# Side-chain preferences of a nanobody against glutamate racemase

A surface that mixes exposed hydrocarbon with charges of both signs poses a chemical problem: a binder must cover the nonpolar groups while compensating any polar group it removes from water. The site considered here, on a bacterial glutamate racemase, is such a surface. Its helices and an adjoining loop present tryptophan and leucine among arginines and carboxylates.

Target sequence: MKDPKAPIGVFDSGVGGLTVLKALRRLLPREEFLYFGDTARVPYGGKPLAMVRRFAWEIAGFLLRQGVKAIVVACNTASSAALPDLAEDLSVPVFGVVEPAARAARGFRKVGLIGTQATVESGAYPRYVDLAWAKACPLFVPLVEEGLWDDPVALLVARHYLEDAPKDLEALILGCTHYPFLKGAIGAVLPGVALLDSAELTAQEVARALEAEGLLNPEGRGRTFHLVTGDPEAYRALAERLGERVEAVRRVSLEEL

Starting nanobody: AVQLQASGGGFVQPGGSLRLSCAASGFTSNRGFMNWFRQAPGKEREFVSEIFLKVGDAYYADSVKGRFTISRDNSKNTVYLQMNSLRAEDTATYYCAKRVYDRRRNDLVYYWGQGTQVTVSS

A model of the two together, with the target as the first chain:
Amino acid sequence: MKDPKAPIGVFDSGVGGLTVLKALRRLLPREEFLYFGDTARVPYGGKPLAMVRRFAWEIAGFLLRQGVKAIVVACNTASSAALPDLAEDLSVPVFGVVEPAARAARGFRKVGLIGTQATVESGAYPRYVDLAWAKACPLFVPLVEEGLWDDPVALLVARHYLEDAPKDLEALILGCTHYPFLKGAIGAVLPGVALLDSAELTAQEVARALEAEGLLNPEGRGRTFHLVTGDPEAYRALAERLGERVEAVRRVSLEEL
Amino acid sequence: AVQLQASGGGFVQPGGSLRLSCAASGFTSNRGFMNWFRQAPGKEREFVSEIFLKVGDAYYADSVKGRFTISRDNSKNTVYLQMNSLRAEDTATYYCAKRVYDRRRNDLVYYWGQGTQVTVSS
């Protein structure tokens, strides 16, 4: 039974999903959130899709046990591996980040995708939008996780991955929730290309769907509790570097999943 | 009523092969995962392999990688475990399981079949 006062569960492999959480909190300021970062097993993008799918189902089960009313899969790799199948199996609403980004891309004729190897190989985006170009960028997540998005190395890596992009590209889907932090470097290499991320579009879809189902919480205090599988203080430090205030964070052992 | 029926166990010499079957019925969805576990006398139940039914990709315990192969036939709602190069330590009761959403518990839980015995001995 769904309880409108229950929290919304949001999960990602690490800190990248905080972009989605920020958009959700802006649109739904009274909602309570559980943000789950699977930091002990990051990065997902270099792992087989079968493994990432298993992780997504473990985390979903954990969030269900915490009593969430909805689950937001704020990870492109996990969304690519587990949706729509995870959503179809559960009685709570489950949202991903692939479809909102792909829908936005339909406004352009020449669209590219960058993502993790797993996301590109999954075929998740071509189900929704024709792609002129796709590239796996496996060094981008480590750059963001190391706090190097303003470092000159970020531009060098972006140039390496993006140098063979079509010259007439109109839009580029940032197919990983970490990649918006690299917009400066990516934009420098691809001036004039619209950089699409799905944080706002996903948040809008969640808000609309929860309203339609009567699941919004008008009495909530807008609190977020953070749960991580790795070191909570390392998580807090990185999240705060990315501009996120972490009010409370607790460690969840992998045995609890 | 949901049911998982495991079959195909038996006696085999070391180095031999067996193929186990697990037929699923009564589930509302033929999506998700199906699994094989095993339990030797006096030991805890251990994971053997897992298959994602929609795509057919599989995951294995280290102890069986390269020797065992899980597969499925979705038209029969059945998964198989092909066990090659069997060893004495593979002797166990083998159970199939299906992870499903349990609405009462609000959790993803395993439903268990009855076991089938595999005995590897010279």

All structures and binding effects described here are computed predictions, and none is an experimental observation. Each variant is compared with the parent, the best design up to that point, and its mutations are carried forward only if it ranks higher. Numbering is sequential along each chain and follows no antibody scheme.

## 1. R31->H

R31->H is predicted to bind about as tightly as the parent. In CDR1, arginine forms salt bridges with target E88 and D89, whereas histidine lies against D89 and hydrogen-bonds to it. A polar contact apparently suffices here without a full positive charge. The parent is kept.

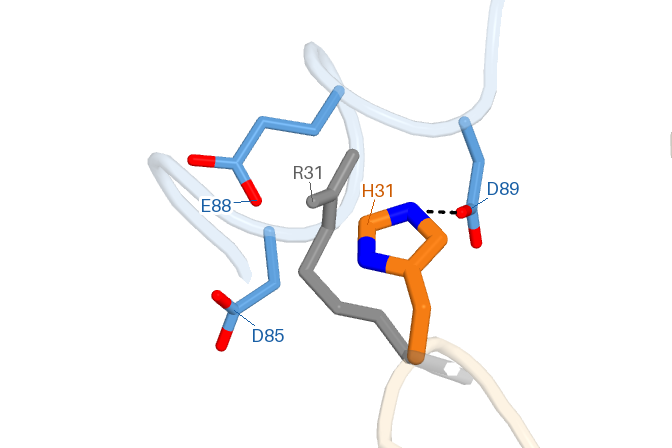
R31->H near target D85, E88 and D89, with the old side chain in gray, the new one in orange and target residues in blue. These views use one predicted model apiece and draw its polar contacts as dashes; the text counts only contacts that most of the models share.

## 2. D57->V

Given D57->V, the nanobody is expected to bind less well. The CDR2 aspartate pairs with R53 on a target helix, and the valine variant cannot be placed reliably. The loss of that charge partner is the likely cost, and aspartate stays.

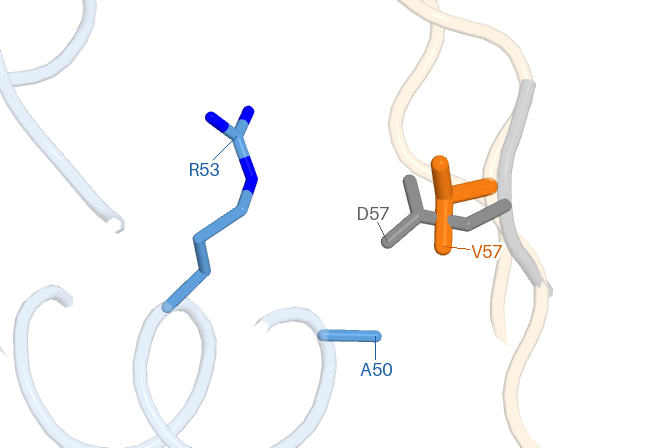
D57->V with target A50 and R53.

## 3. F33->Y + L108->I

Prediction places F33->Y + L108->I far above the parent. In CDR1, tyrosine preserves the ring's contacts with target R53 and W57 and adds a hydrogen bond to the backbone of target R54. In CDR3, isoleucine covers target W57, G61 and L90 as leucine does, and also reaches A60. Binder N106 loses its packing and backbone hydrogen bond with target L64.

The added hydroxyl and the altered branching could each improve the fit, but their contributions cannot be separated. Both mutations enter the new parent.

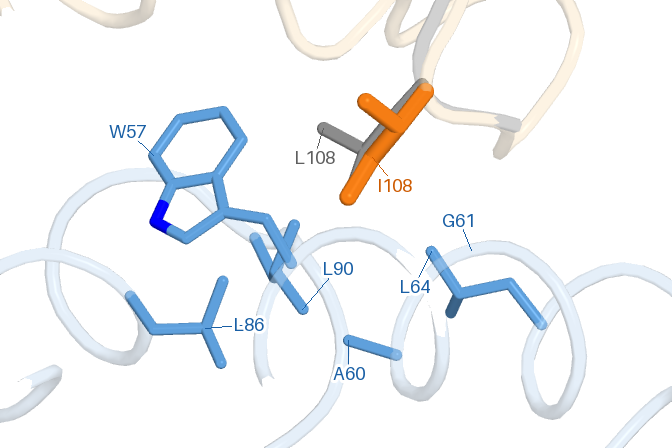
L108->I among target W57, A60, G61, L64, L86 and L90.

## 4. N106->D

For the N106->D variant, the modelled interface is weaker. The CDR3 asparagine only grazes target L64, S91 and V92, while aspartate gains a salt bridge to target K2 and a hydrogen bond to S91. Binder R31 meanwhile loses its salt bridge with target E88. These contacts do not clearly explain the decline, and asparagine is retained.

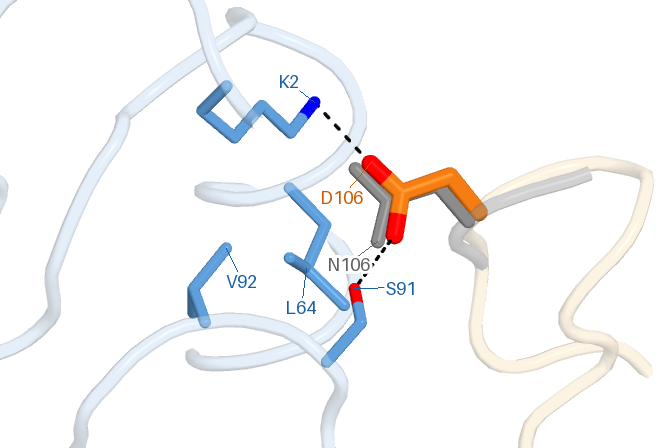
N106->D with target K2, L64, S91 and V92.

## 5. R31->Q + R103->L

R31->Q + R103->L is predicted to bind far more loosely than the parent. Binder R31 pairs with target E88 and D89, while R103 in CDR3 merely brushes target S91. The variant has no dependable binding geometry. Removing positive charges near an acidic loop may contribute, although histidine is tolerated at position 31. Neither mutation can be blamed alone, and neither is kept.

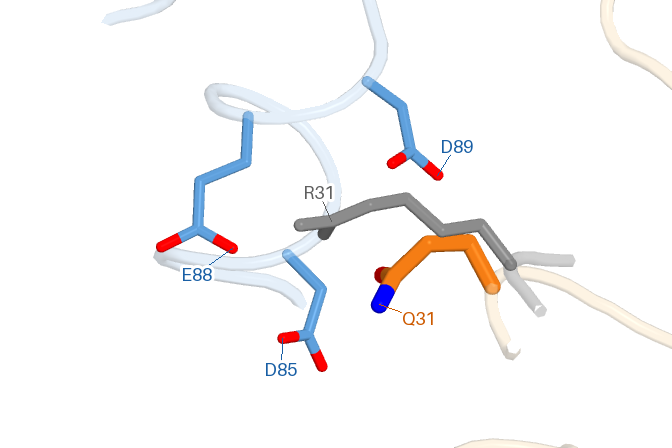
R31->Q laid onto the parent's pose, beside target D85, E88 and D89.

## 6. R99->Y

With R99->Y, the nanobody is expected to bind better. The CDR3 arginine rests against target E58, whereas tyrosine lies against target R54. That target arginine also gains packing from binder Y33 and a hydrogen bond from binder Y110. A neutral ring plausibly makes a better neighbour for it than another cation does. This variant becomes the parent.

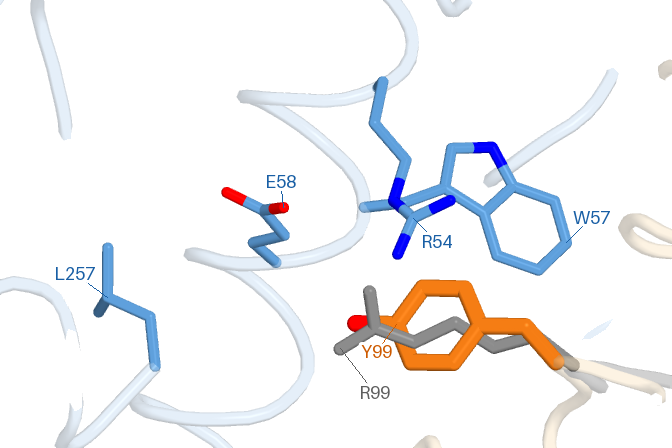
R99->Y with target R54, W57 and E58.

## 7. I108->Y

The calculation ranks I108->Y far below the parent. Isoleucine fits among target W57, A60, G61 and L90, where small helix residues leave room for an aliphatic group. With tyrosine, no reliable complex emerges, suggesting that the long, rigid ring exceeds the available space. Isoleucine stays.

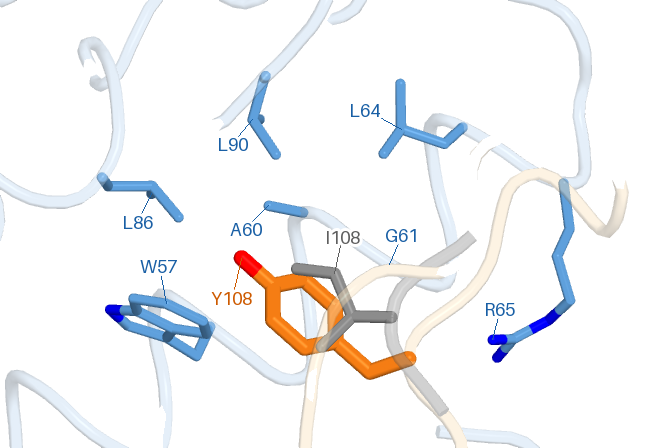
I108->Y superimposed on the parent's pose, with target W57, A60, G61, L64 and L90.

## 8. G32->E + Y33->V

For G32->E + Y33->V, computed binding is much weaker. In the parent's CDR1, G32 lies at the fringe of target W57 and D89, and Y33 presses against target R54 and W57. The variant's placement is uncertain. An acid near target D89, reduced backbone freedom or the missing ring could each be responsible, and both mutations are dropped.

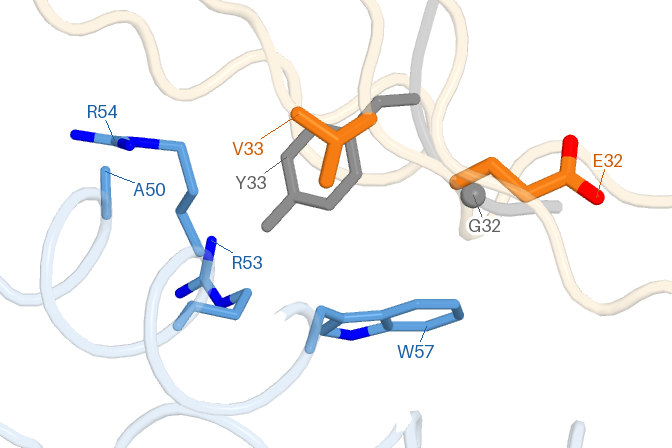
G32->E + Y33->V with target A50, R53, R54 and W57.

## 9. E50->Q

E50->Q is predicted to loosen binding greatly. Binder E50 forms a salt bridge with target R54, which the similarly sized but neutral glutamine scarcely contacts. The charge therefore seems important, and glutamate is retained.

The change also spreads. Binder Y99 leaves target R54, and binder F52 and K54 lose their respective packing and salt bridge with target D85. New contacts, from binder S29, R31 and F52 to target D89, D85 and R54 respectively, apparently fail to compensate.

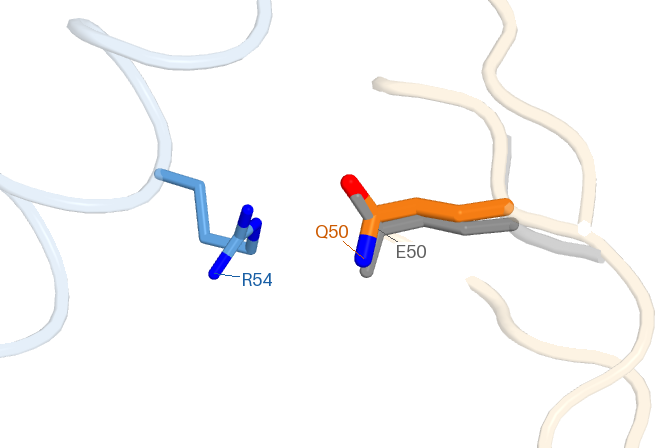
E50->Q beside target R54.

## 10. Y101->F

If the nanobody carries Y101->F, its expected binding is essentially unchanged. The CDR3 tyrosine lies across target L64 and loop residues D89, L90 and S91, hydrogen-bonding to S91. Phenylalanine gives up that bond and the D89 contact but preserves the rest, while binder R31 also stops packing against D89. The hydroxyl appears dispensable, though the parent stands.

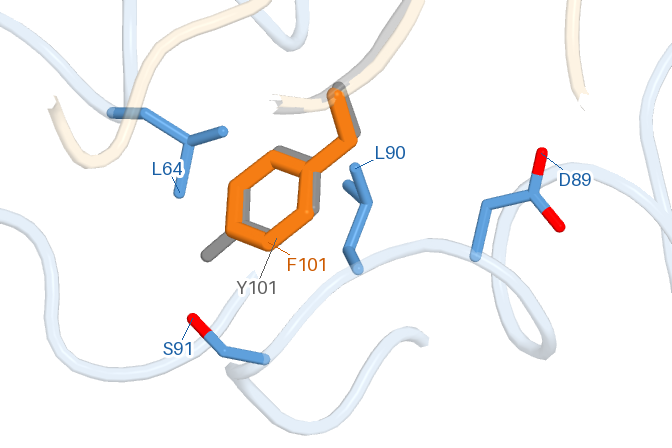
Y101->F with target L64, D89, L90 and S91.

## 11. D107->M

Modelling puts D107->M far below the parent. The CDR3 aspartate sits against target R65 and forms a salt bridge with it, whereas the methionine variant finds no well-defined position. A nonpolar chain presumably cannot replace the carboxylate as a partner for arginine, and aspartate remains.

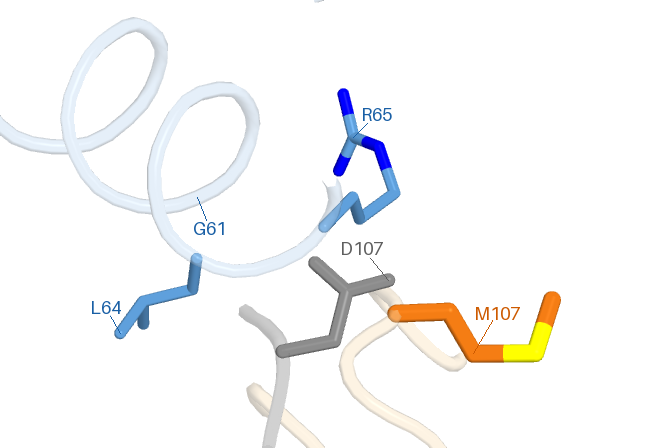
D107->M laid onto the parent's pose, near target G61, L64 and R65.

## 12. F52->Y

For the F52->Y variant, the modelled interface is about as strong as the parent's. Either ring at this CDR2 position contacts target R53, W57 and D85, and tyrosine adds a hydrogen bond to D85. That bond may only repay the cost of taking the polar groups out of water. Phenylalanine is kept.

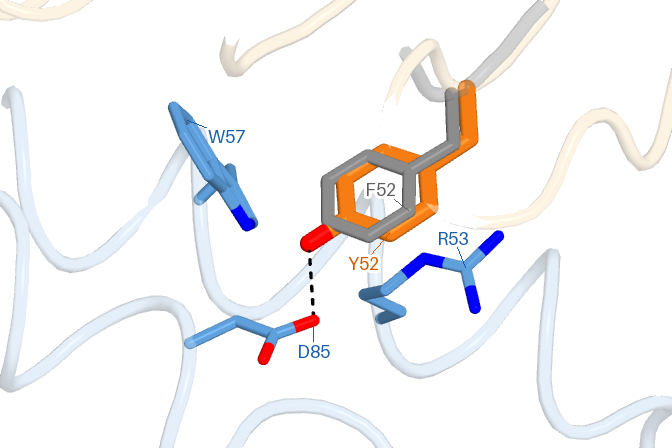
F52->Y with target R53, W57 and D85.

## 13. D107->S

D107->S is predicted to bind more loosely than the parent. Serine still touches target R65, but replaces the salt bridge with hydrogen bonds to R65 and the backbone of target G61. The penalty is milder than with methionine, suggesting that neutral polar contacts recover part of what the charge supplies. Aspartate again stays.

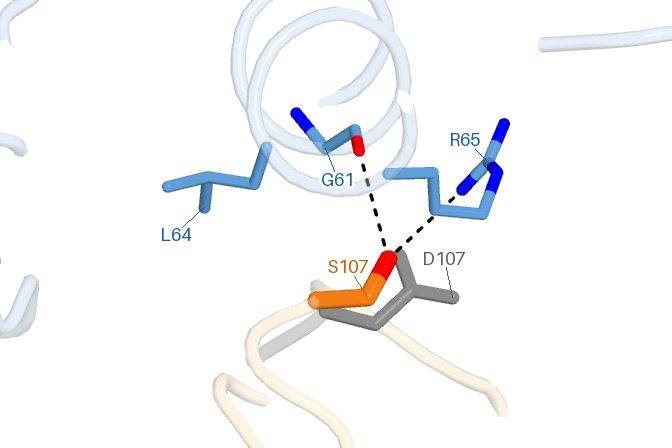
D107->S with target G61, L64 and R65.

## 14. Y101->I

Given Y101->I, the nanobody is expected to bind far worse. Isoleucine keeps contact with target D89 and L90 and gains W57, but loses L64 and S91. Since phenylalanine is tolerated, the likely deficit is the reach and flat face of the ring. The parent keeps tyrosine.

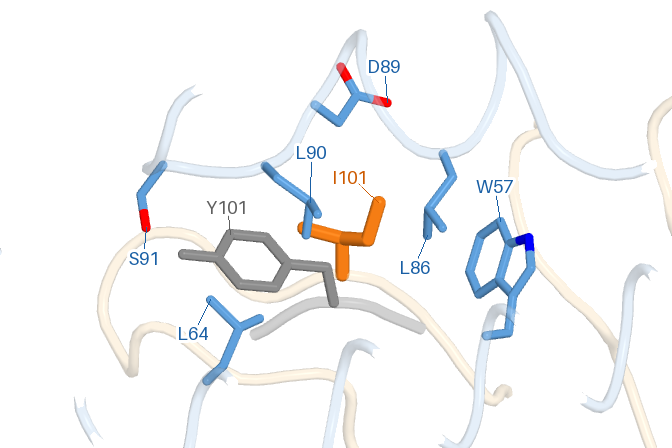
Y101->I among target W57, L64, D89, L90 and S91.

## 15. F52->V

The prediction for F52->V falls far below the parent. Phenylalanine spans target R53, W57 and D85, while valine hardly reaches D85. Binder K54 also loses its packing and salt bridge with D85, although binder I108 gains contact with target L64. The ring probably both covers the surface and helps position CDR2, and it is retained.

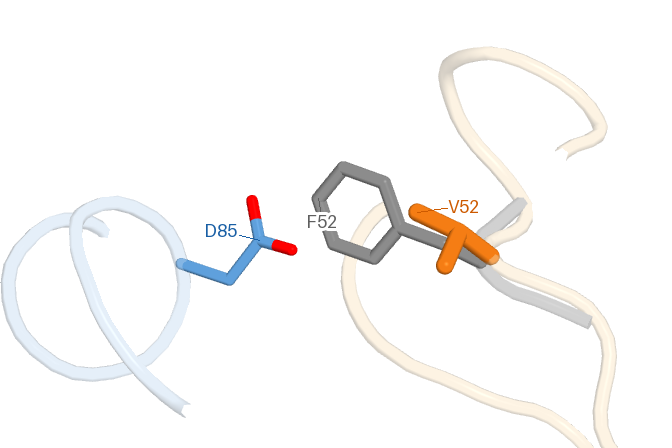
F52->V near target D85, with the parent laid onto the variant's pose.

## 16. I108->V

For the I108->V variant, computed binding is far weaker. Valine still meets target W57 and G61 but no longer reaches A60 or L90. So large a cost for a single methylene group suggests that this nonpolar recess must be closely filled. Isoleucine remains.

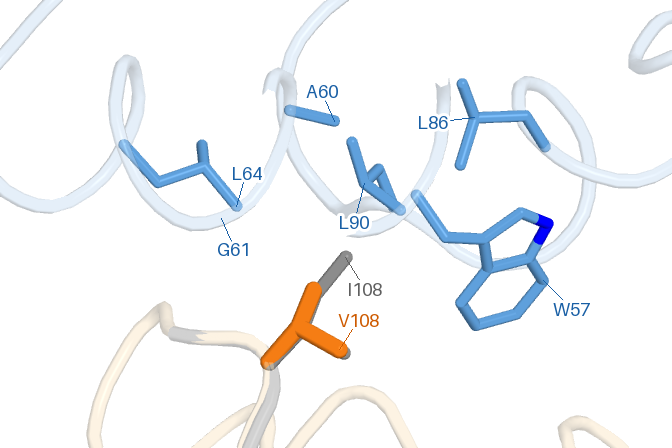
I108->V with target W57, A60, G61 and L90.

## 17. R31->N

R31->N is predicted to bind more tightly than the parent. Arginine lies against target D89 in a salt bridge, whereas asparagine hydrogen-bonds to D89 and the backbone of target D85 and rests against target W57. Binder S29 and Y101 gain hydrogen bonds to target D89 and the S91 backbone, respectively, while Y101 loses packing with S91 and binder I108 with target L90.

The short amide may let CDR1 settle more closely against the target. This mutation is carried forward.

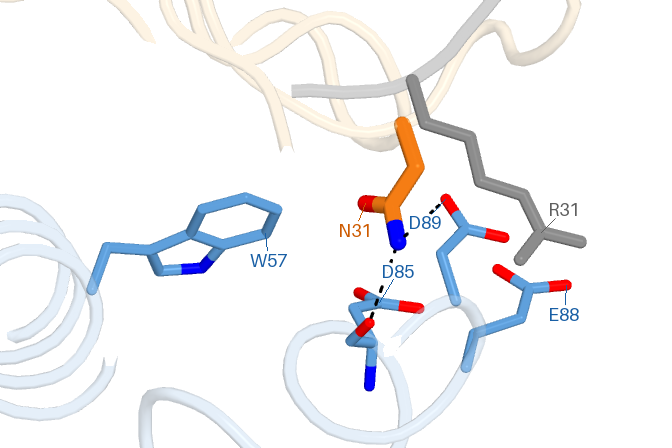
R31->N with target W57, D85, E88 and D89.

## The resulting design and the preferences of the site

The best design carries R31->N + F33->Y + R99->Y + L108->I. Its interface is modelled with confidence, and its predicted binding is far better than that of the starting nanobody.

Final sequence: AVQLQASGGGFVQPGGSLRLSCAASGFTSNNGYMNWFRQAPGKEREFVSEIFLKVGDAYYADSVKGRFTISRDNSKNTVYLQMNSLRAEDTATYYCAKYVYDRRRNDIVYYWGQGTQVTVSS

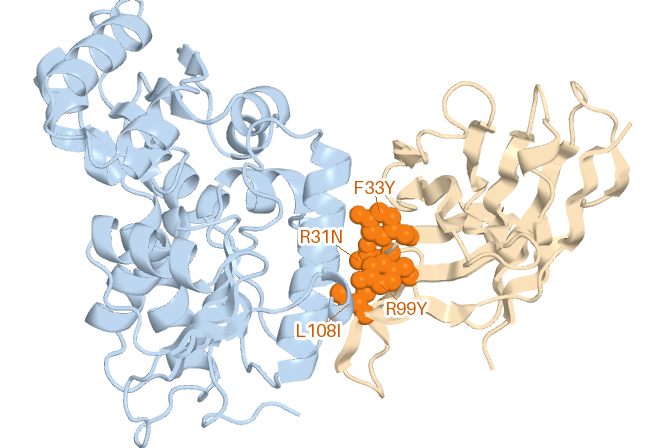
The final complex, with the target in pale blue, the binder in pale orange and side chains that differ from the start as orange spheres.

The predictions favor closely fitted packing around target W57. Binder positions 33 and 52 present rings to it, with tyrosine at 33 supported only by paired mutations and either phenylalanine or tyrosine serving at 52. Either ring also serves at binder position 101, across target L64 and L90. Isoleucine suits position 108, beside target A60 and G61, and tyrosine is preferred to arginine at 99, beside target R54.

Around this core, the predictions favor acids at binder positions 50, 57 and 107, facing target R54, R53 and R65 respectively, and a compact hydrogen-bonding amide at 31, facing target D85 and D89. They disfavor neutralizing those acids, introducing aspartate at 106, exchanging the rings at 52 or 101 for branched aliphatic chains, and giving position 108 a side chain as small as valine or as bulky as tyrosine.